# A minibinder against a cyanobacterial nuclease

A tryptophan on one strand of the target marked the binding site, beside a loop bearing a glutamate and an aspartate. The target was a nuclease from Cyanobacteriota, possibly a single domain of it, and the binder had 94 residues. Every structure and binding outcome here was computed, and none was measured.

Target sequence: MVQALSDDSFQADVEHLSLLTTDLWYPSETDAPVTVVAWPAPLADPWPPLPSGSVVTEHPADQFFRPILSQPFWHSAQGEHLAQRYQALQDFLYTHLTNLRTYRVGQVEVTLSIMGHHASGGCLGVQTTLVET

Starting binder: SMSVPEMVEELKRILSSLKVRPATFMSKYIFSHKYAKKIGDEELADKIDDAFMNGDQEALIELIKELIERVAEKSLEYLKKMRYVLKKKEERNQ

The binder's second helix lay along the target stretch from Trp25 to Asp31 and also reached target Phe73, Gln78 and Leu82. Each variant was made from the current lead, initially the starting design, and compared with it.

## The second helix and the acidic loop

The first variant changed binder Ala23 to Lys. The alanine had nestled against target Trp25, Pro27 and Asp31. In this binder, the replacement reduced predicted binding. No reliable complex emerged, probably because a long, charged side chain could not fit a space suited to a methyl group, even with an aspartate nearby.

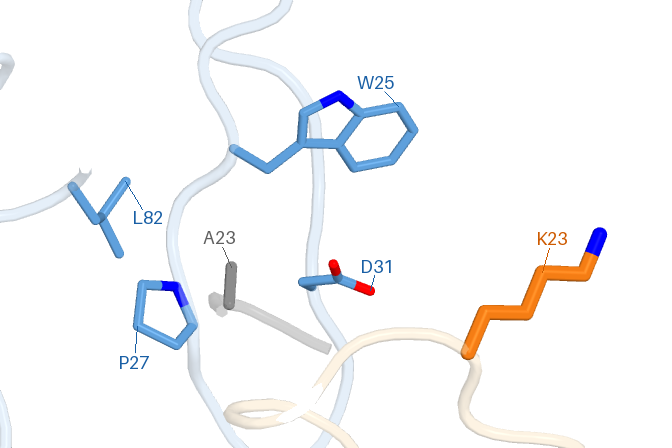
Ala23 to Lys, overlaid on the earlier pose near target Trp25, Pro27, Asp31 and Leu82, with the old side chain gray, the new one orange and target residues blue. Dashes in these pictures mark polar contacts in a single prediction; the text goes by what most predictions agree on, which may be fewer bonds.

Binder Lys34 was changed to Asn. The lysine had lain against target Glu29, formed a salt bridge with it and hydrogen-bonded to Thr133. This variant was predicted to underperform the current lead. Its placement was uncertain, and the short, neutral asparagine presumably could not stand in for the charge pair.

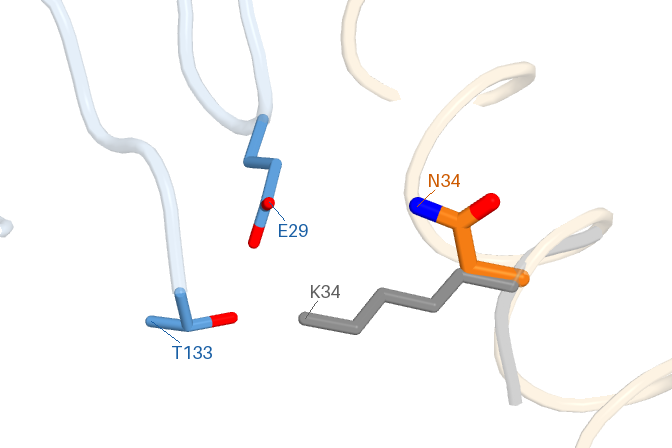
Lys34 to Asn, overlaid on the earlier pose beside target Glu29 and Thr133.

Binder Ile30, which had rested on target Ser28 and Glu29, became Gln. The modelled change was affinity-reducing and left no dependable binding mode. Although those target residues are polar, their backbone and side-chain carbons may have been better covered by a branched hydrocarbon than by a flexible amide.

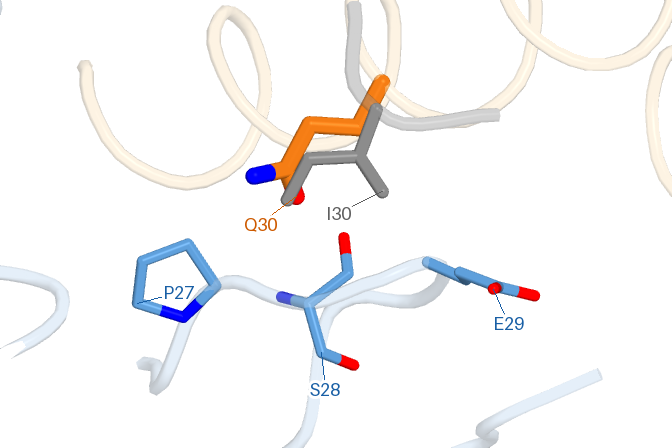
Ile30 to Gln, with target Pro27, Ser28 and Glu29.

Just before the helix, binder Arg21 was changed to Tyr. The arginine had leaned on target Trp25 and formed a salt bridge with Asp31. Predicted binding went down, and the binder could not be placed with confidence. Tyrosine can pack against tryptophan, but it lacks the positive charge that probably suited both the ring and the aspartate.

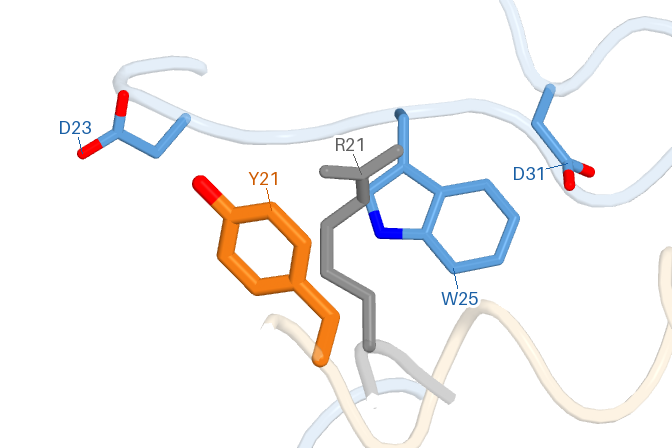
Arg21 to Tyr, with target Asp23, Trp25 and Asp31.

Further along the helix, binder Lys38, which had no lasting target contact, became Glu. Taken on its own, this appeared to disfavor binding in the prediction. The complex was poorly defined, and no lost contact explained why. Reversing a charge on a helix facing acidic residues may have introduced repulsion at a distance.

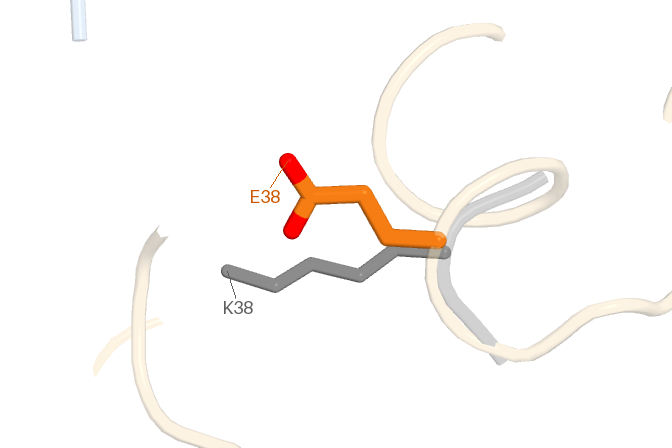
Lys38 to Glu, overlaid on the earlier pose, with no target residue close enough to draw.

## Contacts around target Trp25 and Glu29

One variant combined binder Arg21 to Asn with Phe31 to Met. The arginine had engaged target Trp25 and Asp31, while the phenylalanine had pressed against Glu29. Together the replacements weakened computed binding. No trustworthy pose resulted. Losing the arginine's charge was a plausible cause, but the methionine's share could not be separated.

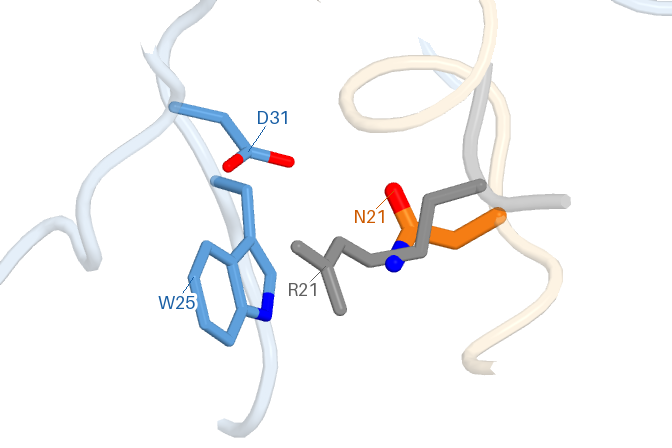
Arg21 to Asn, with target Trp25 and Asp31.

Binder Lys34, the partner of target Glu29 and Thr133, was next changed to Gln. The variant fell behind the current lead in predicted binding, with no settled position on the target. Glutamine reaches further than asparagine and can donate hydrogen bonds, so the result pointed toward a need for charge.

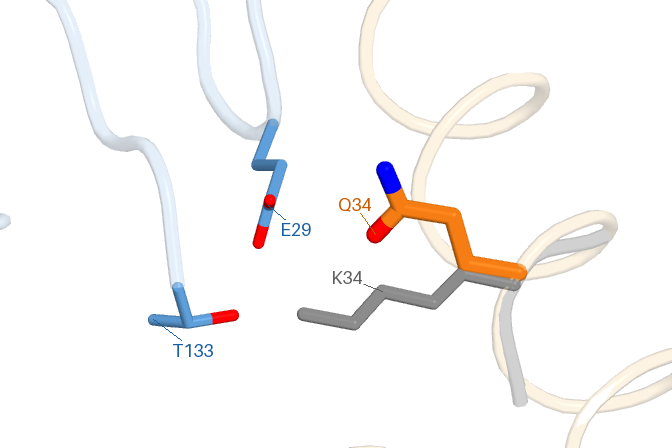
Lys34 to Gln, overlaid on the earlier pose beside target Glu29 and Thr133.

Binder Phe31 to His put a different ring where phenylalanine had touched target Glu29. This was modelled as an affinity-reducing change, and no reliable contacts could be assigned. The more polar ring may have been a poorer cover for the hydrocarbon part of the glutamate.

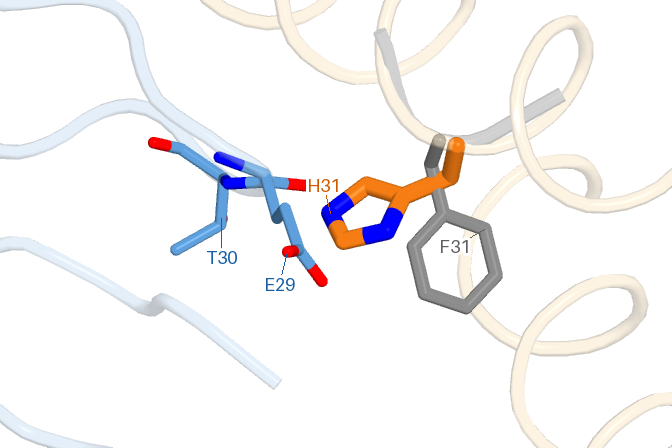
Phe31 to His, with target Glu29 and Thr30.

Another variant paired binder Arg21 to Ala with Phe25 to Tyr. The arginine had spanned target Trp25 and Asp31, and the phenylalanine had packed against Phe73. The prediction for the pair was weaker binding, without a clear docking arrangement. Alanine could form no salt bridge, and tyrosine added a hydroxyl at a nonpolar contact; either could have contributed.

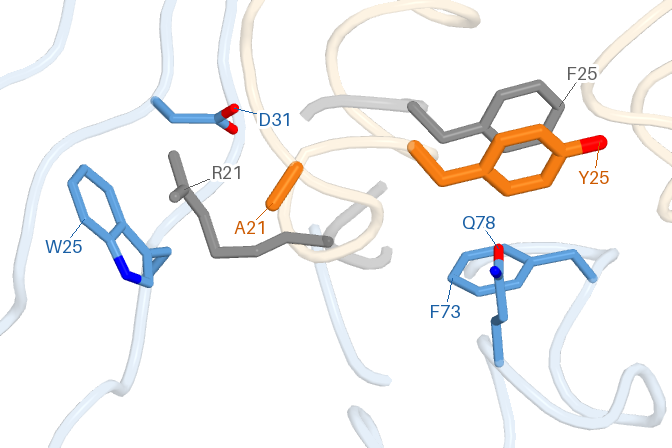
Arg21 to Ala and Phe25 to Tyr, with target Trp25, Asp31, Phe73 and Gln78.

Binder Arg21 to Ala was then tested alone, removing the side chain that had met target Trp25 and Asp31. By itself it also appeared to disfavor modelled binding, and the pose was again uncertain. It was therefore enough to account for the preceding loss, leaving the effect of Phe25 to Tyr unknown. Tyr, Asn and Ala all lacked arginine's long, cationic side chain, which was probably what this position needed.

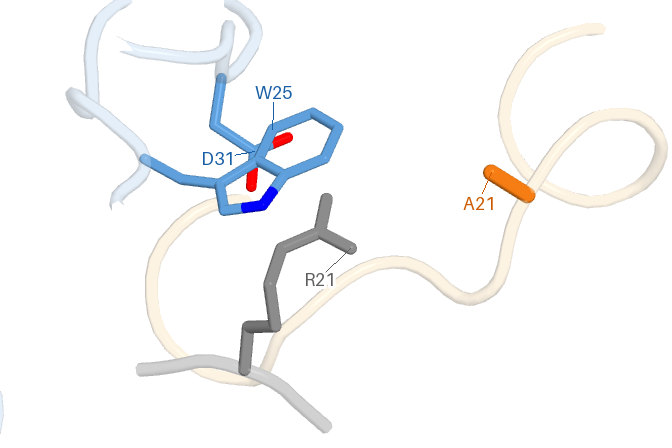
Arg21 to Ala, overlaid on the earlier pose beside target Trp25 and Asp31.

Binder Lys34 to Tyr placed an aromatic side chain where lysine had bonded to target Glu29 and Thr133. In this binder, the replacement lowered predicted binding and gave no convincing complex. As with Asn and Gln, the ability to form hydrogen bonds apparently did not make up for the missing positive charge.

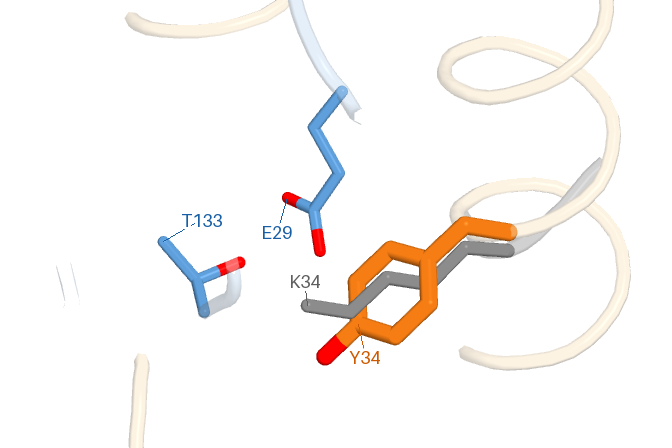
Lys34 to Tyr, overlaid on the earlier pose beside target Glu29 and Thr133.

Binder Glu10 to Asp was combined with Phe31 to Leu. Glu10, in the first helix, had made no steady target contact, while Phe31 had rested on target Glu29. The variant outperformed the current lead in predicted binding and took its place, so both replacements were carried forward. Leu31 still touched Glu29, Asp10 stayed out of contact, and binder Gln57 lost its hydrogen bond to target Gln78. Leucine may have offered a better fit while remaining nonpolar, unlike histidine, but neither replacement was tested alone.

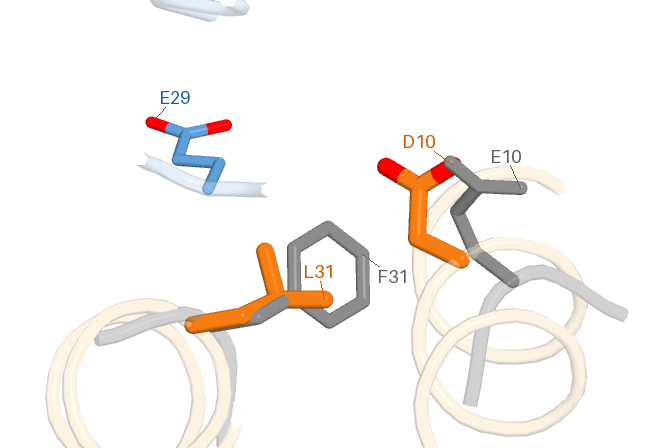
Phe31 to Leu and Glu10 to Asp, with target Glu29.

## The fifth helix and the binder's framework

In the fifth helix, binder Lys89, then without a stable target contact, was changed to His. The computed effect was affinity-neutral, and the current lead was retained. Histidine did not engage the target either, which probably explained the lack of change.

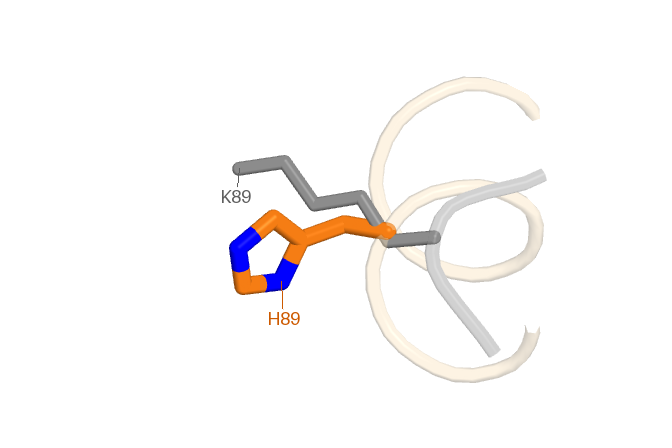
Lys89 to His, with no target residue close enough to draw.

Binder Val20, a loop residue with no persistent target contact, became Ile. Predicted binding stayed about flat, and the replacement was not kept. Isoleucine likewise formed no steady contact, so its extra carbon seemed to be tolerated without adding anything.

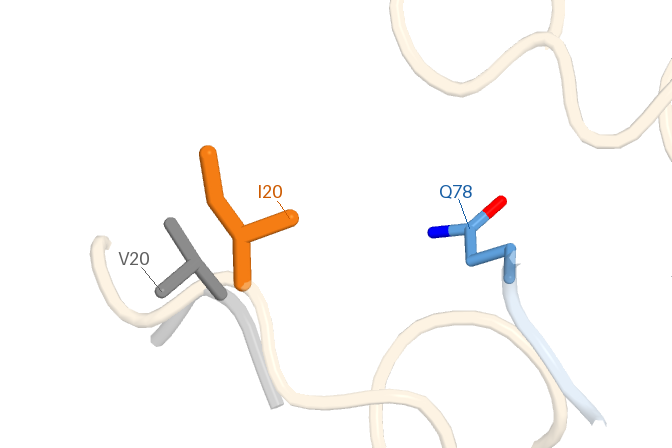
Val20 to Ile, with target Gln78.

Binder Leu11, in the first helix and not in regular contact with the target, was changed to Gln. Taken on its own, this appeared to favor predicted binding by a large margin, and the variant became the current lead. Gln11 made no steady target contact itself, but the fifth helix gained several. Binder Tyr84 hydrogen-bonded to target Glu109, Lys88 formed a salt bridge with the same glutamate, and Val85 settled against target Glu29. The polar replacement may have altered how the binder's helices packed and brought the fifth to the target, though that mechanism remained an inference.

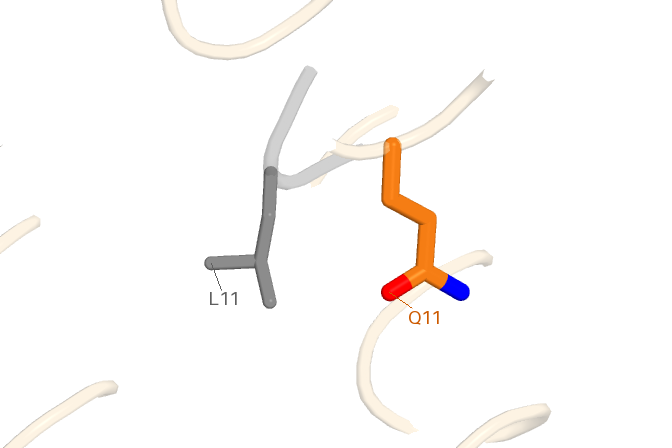
Leu11 to Gln, with the old binder overlaid on the new pose and no target residue close enough to draw.

Binder Lys89 to His was tried again on this lead, in which the lysine touched target Thr30. Here the replacement boosted predicted binding and was kept. His89 packed against Thr30 and Asp31 and hydrogen-bonded to both the backbone and side chain of Asp31. Binder Tyr84 gained contact with target Val108 and Met26 with target Phe73, while binder Arg92 lost contact with target Ala32. The formerly neutral replacement probably helped because the fifth helix now sat close enough for histidine to reach the loop.

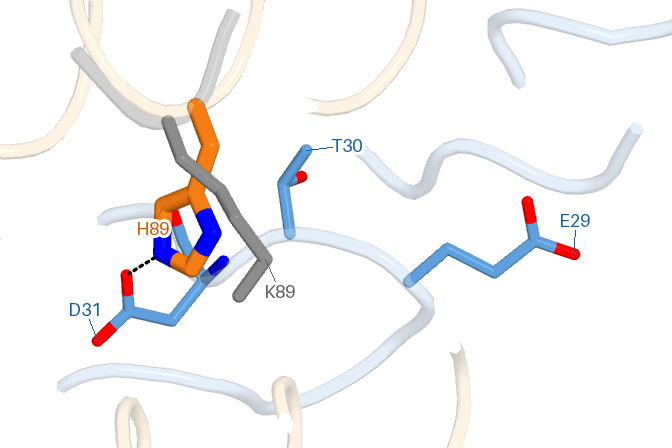
Lys89 to His, with target Glu29, Thr30 and Asp31.

## The complete interface

The best design overall carried Glu10 to Asp, Leu11 to Gln, Phe31 to Leu and Lys89 to His. Its predicted binding was far better than that of the starting design, and its interface was modelled with confidence.

Final binder: SMSVPEMVEDQKRILSSLKVRPATFMSKYILSHKYAKKIGDEELADKIDDAFMNGDQEALIELIKELIERVAEKSLEYLKKMRYVLKKHEERNQ

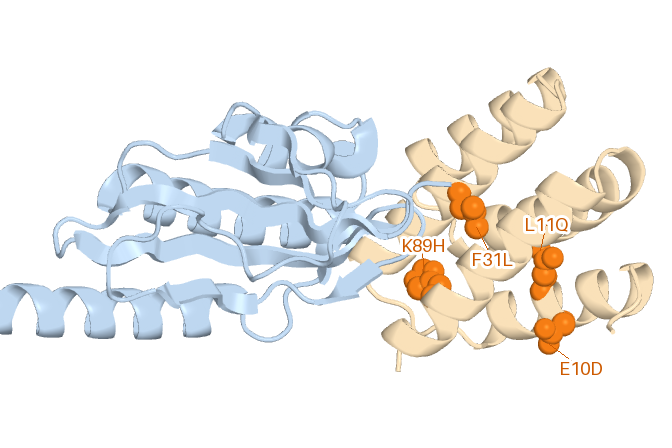
The final complex, with the target pale blue, the binder pale orange and side chains that differ from the start as orange spheres.

The predictions favored positive charges placed against the target's acidic loop: binder Arg21 at target Trp25 and Asp31, and binder Lys34 at target Glu29. Between them, they favored a small residue at binder position 23 and nonpolar side chains at 30 and 31. Binder Thr24 and Ser27 supplied hydrogen bonds to the loop, while Phe25, Met26 and Phe52 covered target Phe73, although these were not tested individually.

The models also favored bringing in the fifth helix, with binder Tyr84 and Lys88 at target Glu109, Val85 at target Glu29, and His89 at target Asp31. That arrangement followed the introduction of Gln at binder position 11, outside the interface. On the binder, the predictions argued against neutral residues at 21 or 34, a long, charged side chain at 23, polar replacements at 30 or 31, and a negative charge at 38.